A tryptophan on one of the target's helices sits beside a stretch of mostly nonpolar side chains, with charged residues around the edges. The target is an RNase III domain-containing protein from Penicillium, possibly just one domain of it, and the binder is a 94-residue helical minibinder. All structures and effects here are computed from models of the interface, not measured.

Target sequence: MEELQDRLGYHFNSTPLLEEALHPAGTRPLQGNKRLALVGDSVLSTSLLDEWYDTEDGDHILRKNACNKHLSCKGEACELDDFITGQPAQKGEITNGTRATTVEAILGAVWIDSGKNIHAVDRVKANLGIDR

Starting binder: PKPPKKKPIDELNKLFQQLRRMLDDLKDRMDGGEFKRRRDIDDRLRDILRFAERLLQIFDEFEDDFDEDDYEFFDLKAALEAIIIVLKQKLRKS

That tryptophan is target W111, and it meets the binder's third helix. Each round changes the reference, meaning the best binder so far, which at first is the starting one.

Round 1. Is F35R/E81S likely to be harmful to binding?

Prediction: Yes, likely harmful. In the reference, binder F35 grazes target W52 from a loop, and E81 on the third helix forms a salt bridge with target K116. The variant has no reliable pose. Serine cannot supply that charge pairing, which may contribute.

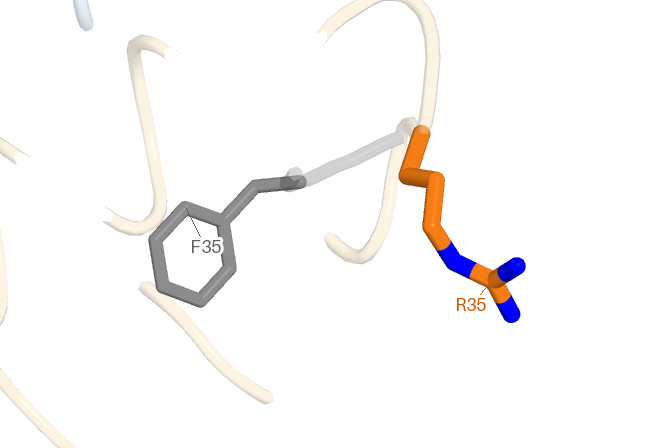
F35R, with no target residue near enough to draw; close-ups show old side chains in gray, new ones in orange and target residues in blue. Here and below, any dashes link polar atoms that lie close in one sampled model; a bond that most other predictions lack is treated as absent in the text.

Round 2. How does F16L/D75K rate as a change to binding?

Prediction: Very harmful, most likely. Binder F16 on the first helix rests against target L38, while D75 on the third pairs with target R35. The variant cannot be placed with confidence. Leucine offers less surface, and lysine plausibly turns attraction into repulsion.

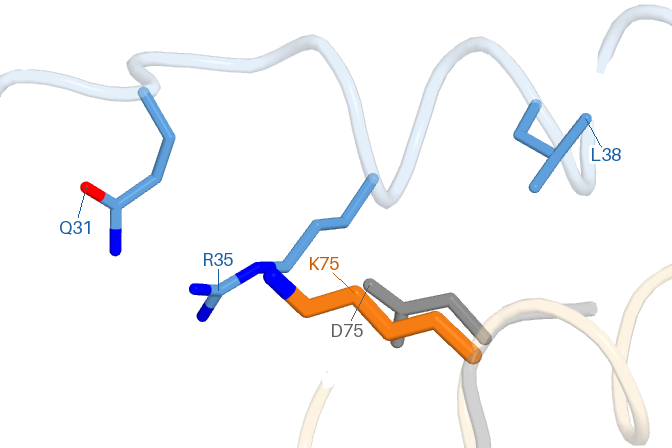
D75K laid onto the earlier design's pose, with target Q31, R35 and L38.

Round 3. Should I expect D28S/Q89F to boost binding?

Prediction: No, expect about the same. Binder position 28 makes no lasting contact either way. F89 keeps the glutamine's contact with target I118 and adds H119, but binder contacts with target L38, V39 and the T46 backbone fade, perhaps cancelling the gain. The reference stays.

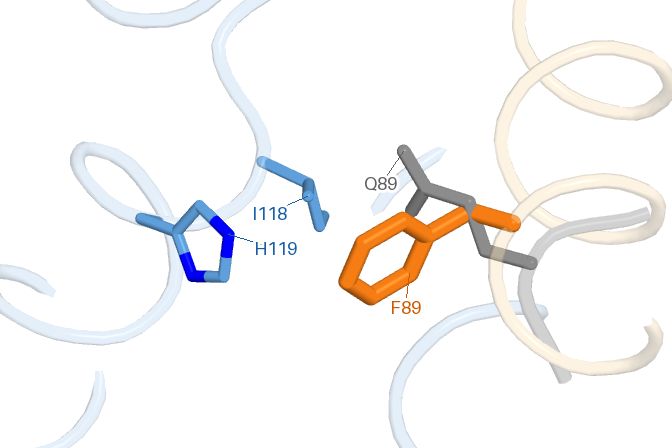
Q89F with target I118 and H119.

Round 4. Does A78E/I83K strengthen or weaken the complex?

Prediction: It weakens it greatly. On the binder's third helix, A78 only brushes target V39 and I83 lies against target S42. No dependable pose emerges. Both changes put charge in place of a nonpolar side chain, and this round cannot separate them.

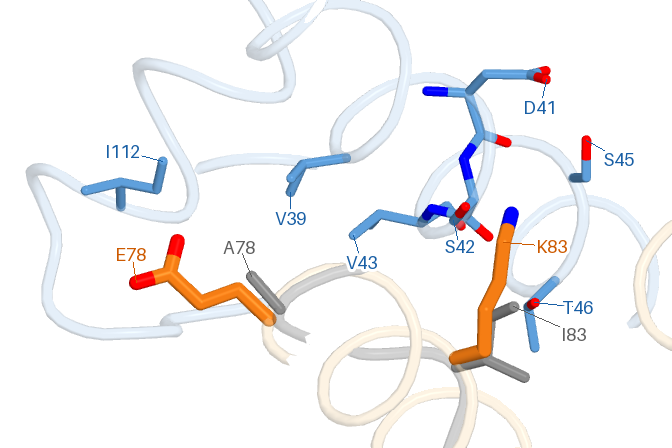
I83K and A78E laid onto the earlier design's pose, with target residues including V39, S42 and T46.

Round 5. True or false: the L45V/K90A variant binds less tightly than the reference.

Prediction: True, much less tightly. Binder L45 on the second helix touches target Y53. K90, near the end of the third, hydrogen-bonds to the backbone of target T46 and S47 and pairs with D50. The variant's placement is uncertain, possibly because alanine's side chain can make none of those polar links.

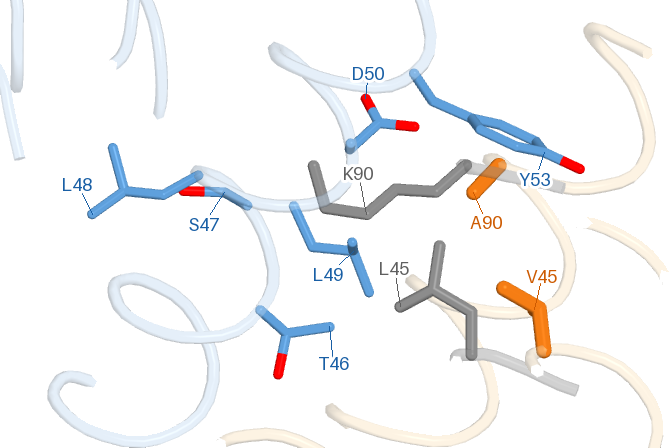
K90A and L45V with target T46, S47, L48, L49, D50 and Y53.

Round 6. Plainly, does F35Y/K36F/I41E/L87I help or harm binding?

Prediction: It harms it badly. Binder loop residues F35 and K36 scarcely reach the target, whereas I41 leans on target W52 and L87 on target T46. The model finds no convincing pose. A carboxylate against the tryptophan is one suspect among the four changes.

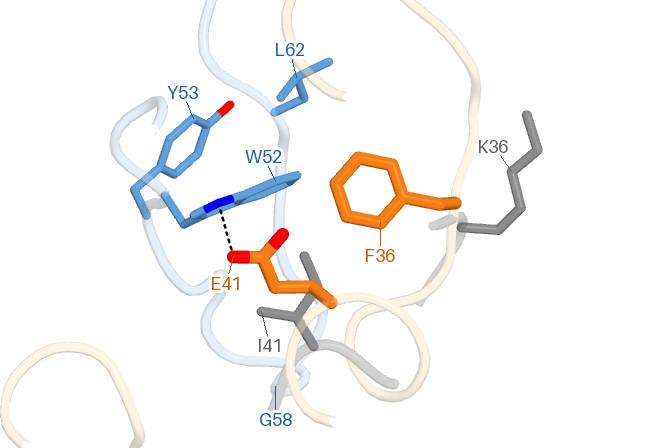
K36F and I41E with target W52, Y53, G58 and L62.

Round 7. Is Y71F/I85T likely to be harmful to binding?

Prediction: Yes, likely harmful. Binder position 71 has no consistent target contact before or after. I85 touches target W111 and K116, while the smaller T85 keeps only W111. That is the visible loss, though it need not be the cause.

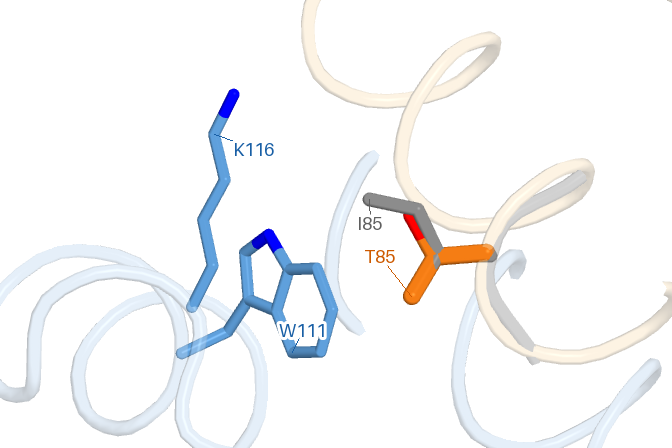
I85T with target W111 and K116.

Round 8. How does L23M/A79R rate as a change to binding?

Prediction: Neutral, most likely. On the binder's first helix, M23 settles against target T46 and L49, which leucine only skims. R79 keeps alanine's contact with target L38 but loses V39, and binder F16 and L76 slip off L38. Gains and losses appear to balance, and neither change is kept.

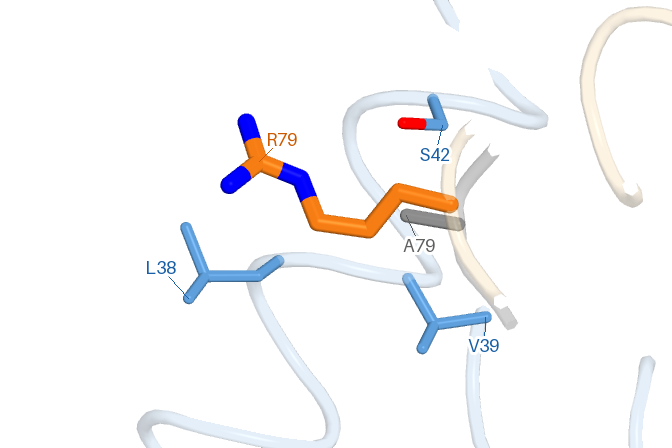
A79R with target L38, V39 and S42.

Round 9. Should I expect L23F/D28V/R38M/K90H to boost binding?

Prediction: No, expect a decline. Binder L23 and D28 touch little or nothing, but R38 lies on target W52 and Y53, and K90 bonds to the target backbone. The variant has no trustworthy pose. Histidine may not reproduce the lysine's reach, though any of these changes could be responsible.

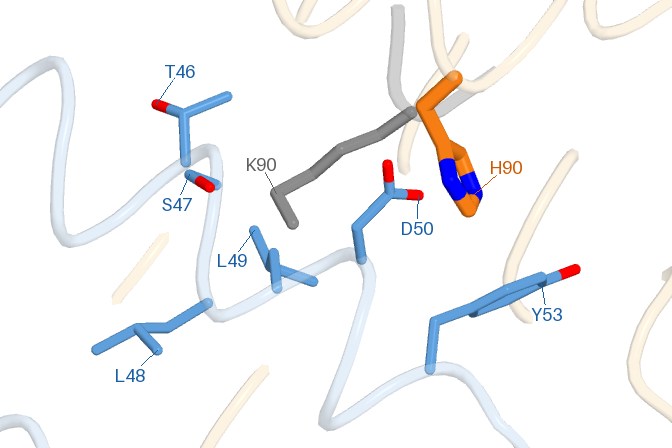
K90H with target T46, S47, L48, L49, D50 and Y53.

Round 10. Does F16W/L76R/A79T/E81R strengthen or weaken the complex?

Prediction: It weakens it greatly. Binder F16, L76 and A79 all gather around target L38, and E81 pairs with target K116. The variant cannot be reliably positioned. Crowding at L38 and an arginine facing K116 are both plausible causes.

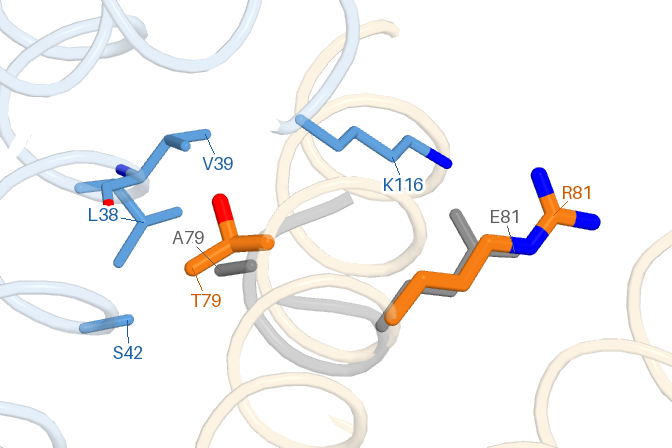
A79T and E81R laid onto the earlier design's pose, with target L38, V39, S42 and K116.

Round 11. True or false: the M30R/A78E variant binds less tightly than the reference.

Prediction: False; it binds more tightly and becomes the reference. Binder R30 keeps methionine's packing on target L49 and W52 and adds hydrogen bonds to the L48 and L49 backbone, combining a nonpolar stem with a polar tip. Binder E78 rests on target V39 and takes over the R35 salt bridge from binder D75. Since A78E is tolerated here, I83K looks the likelier problem in round 4.

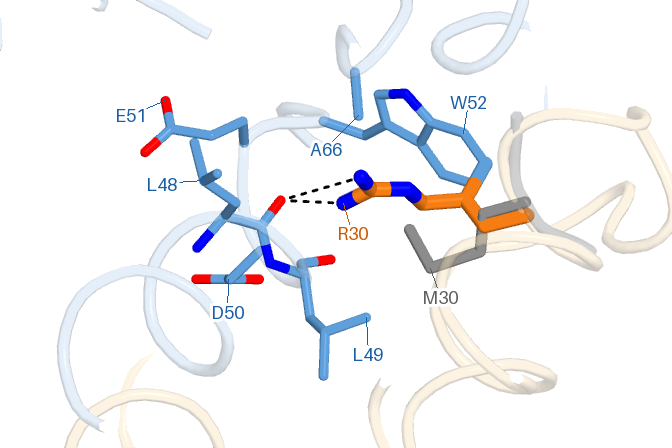
M30R with target residues including L48, L49, E51 and W52.

Round 12. Plainly, does R38Q/E78D help or harm binding?

Prediction: It harms it. Binder R38 pairs with target D50 in the current reference, whereas Q38 simply touches target W52. Binder D78 loses the bridge to target R35 and hardly meets V39. Aspartate keeps the charge but is one carbon shorter, suggesting that reach matters.

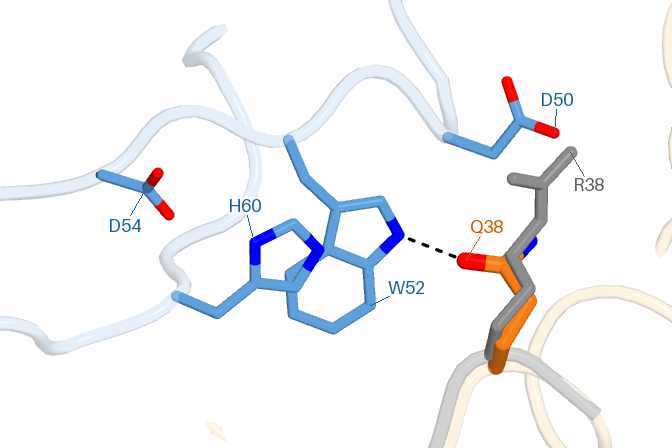
R38Q with target D50, W52, D54 and H60.

Round 13. Is I85T/K90Q likely to be harmful to binding?

Prediction: No, likely beneficial, and both changes carry forward. Binder Q90 gives up lysine's salt bridge with target D50 but hydrogen-bonds to the backbone of T46, L48 and L49. An amide can both donate and accept hydrogen bonds, which suits exposed backbone. Binder T85 retains target W111 and K116 this time. Given round 7, K90Q is the likelier source of the gain, though it is never tested alone.

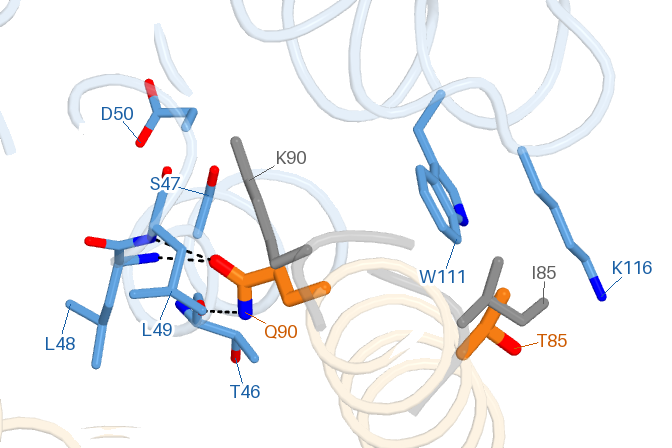
K90Q and I85T with target T46, S47, L48, L49, D50, W111 and K116.

Round 14. How does P1S/D24N/D31R/V86L rate as a change to binding?

Prediction: Beneficial, most likely, and this becomes the reference. Binder L86 keeps valine's contacts with target V43, T46, W111 and I118 and adds S47, apparently filling the space better. Binder R31 forms a salt bridge with target E51, where D31 only grazes R63. Binder S1 makes no steady contact and N24 just brushes target S45, while the unchanged K27 gains hydrogen bonds to the backbone of target L44 and S47. The credit cannot be divided.

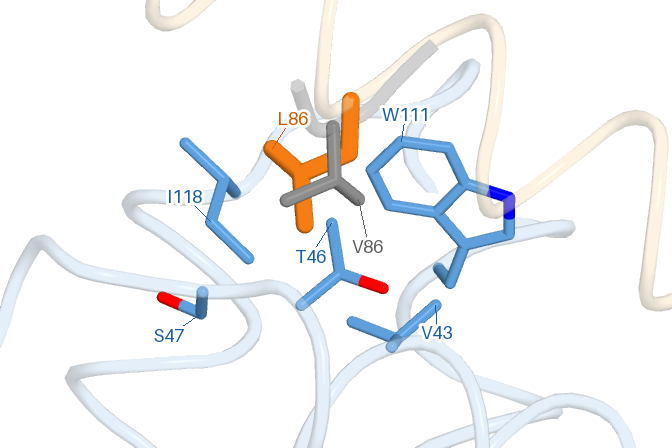
V86L with target V43, T46, S47, W111 and I118.

Round 15. Should I expect P4M/L45K to boost binding?

Prediction: No, expect a decline. Binder position 4 stays out of contact. K45 trades leucine's packing on target L48 for contact with L49 and a salt bridge to D50. Meanwhile binder L23 leaves target T46, and K27 loses its hold on target L44 and S45, so the new ion pair may cost more than it brings.

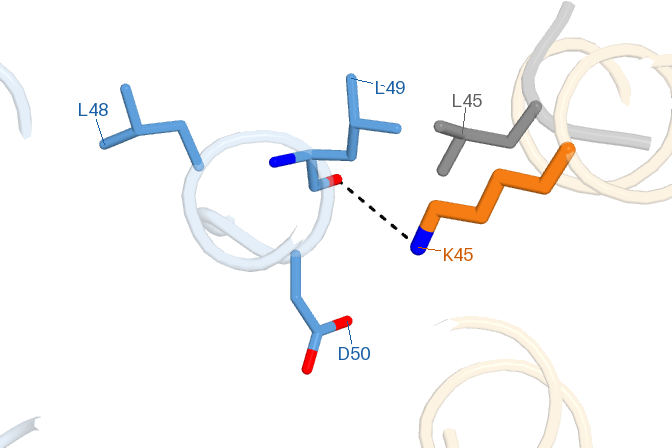
L45K with target L48, L49 and D50.

Round 16. Does F35S/Y71D/T85V/Q90G strengthen or weaken the complex?

Prediction: It weakens it greatly. Binder F35 skims target W52, Y71 now touches target Q31, T85 meets target W111 and K116, and Q90 bonds to the backbone of target T46 and L48. No clear pose results. Glycine removes the bonding side chain and tends to loosen helices, making it a natural suspect.

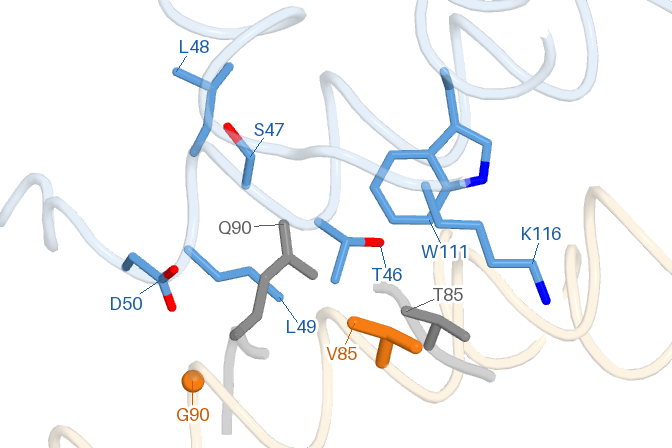
Q90G and T85V with target T46, S47, L48, L49, D50, W111 and K116.

Round 17. True or false: the K27G/A82G variant binds less tightly than the reference.

Prediction: True, much less tightly. Binder K27 bonds to the backbone of target L44 and S47, and A82 sits against target W111. The variant's pose is unresolved. Each glycine strips away a contacting side chain and may also destabilize its helix.

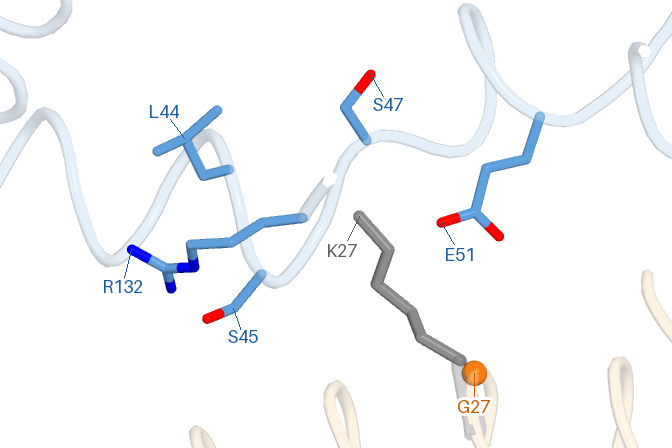
K27G laid onto the earlier design's pose, with target L44, S45, S47, E51 and R132.

Round 18. Plainly, does L87Y/Q89D help or harm binding?

Prediction: It harms it badly. Binder L87 rests on target T46, and Q89 now hydrogen-bonds to the backbone of target K116. The model cannot settle the variant on the target. Tyrosine may be too bulky, and aspartate is short and normally cannot donate a side-chain hydrogen bond.

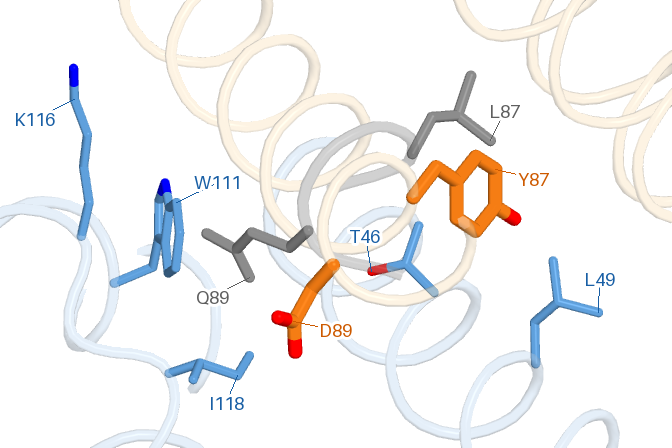
L87Y and Q89D with target T46, L49, W111, K116 and I118.

The best design overall is the one from round 14, carrying P1S/D24N/M30R/D31R/A78E/I85T/V86L/K90Q. It is predicted to bind far better than the start, with a confidently modelled interface.

Final binder: SKPPKKKPIDELNKLFQQLRRMLNDLKDRRRGGEFKRRRDIDDRLRDILRFAERLLQIFDEFEDDFDEDDYEFFDLKEALEAIITLLKQQLRKS

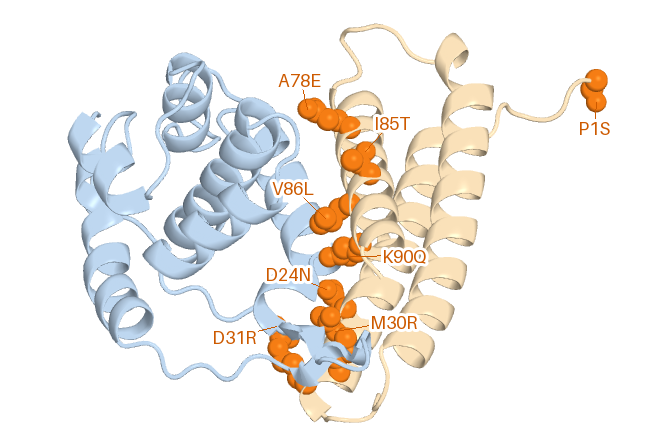
The whole final complex, with the target in pale blue, the binder in pale orange and side chains that differ from the start as orange spheres.

So what does this target want from a binder? The predictions favor a largely nonpolar center on the third helix: leucine at binder position 86 against target V43, T46, W111 and I118, flanked by A82, I83 and L87. Binder F16 and A79 cover target L38, while I41 and L45 meet target W52 and L48. Around this center, they favor long polar side chains, with binder K27, Q89 and Q90 bonding to target backbone. Salt bridges complete the rim, joining binder E78 to target R35, binder R20 to target D41, and binder R30 and R31 to target E51.

The predictions disfavor designs that put charge at binder positions 41, 45 or 83, place lysine at 75, shorten E78, or swap contacting helix residues for glycine. Every round combines changes, so these are leanings rather than isolated effects, and an added contact seems worthwhile only when its neighbors keep theirs.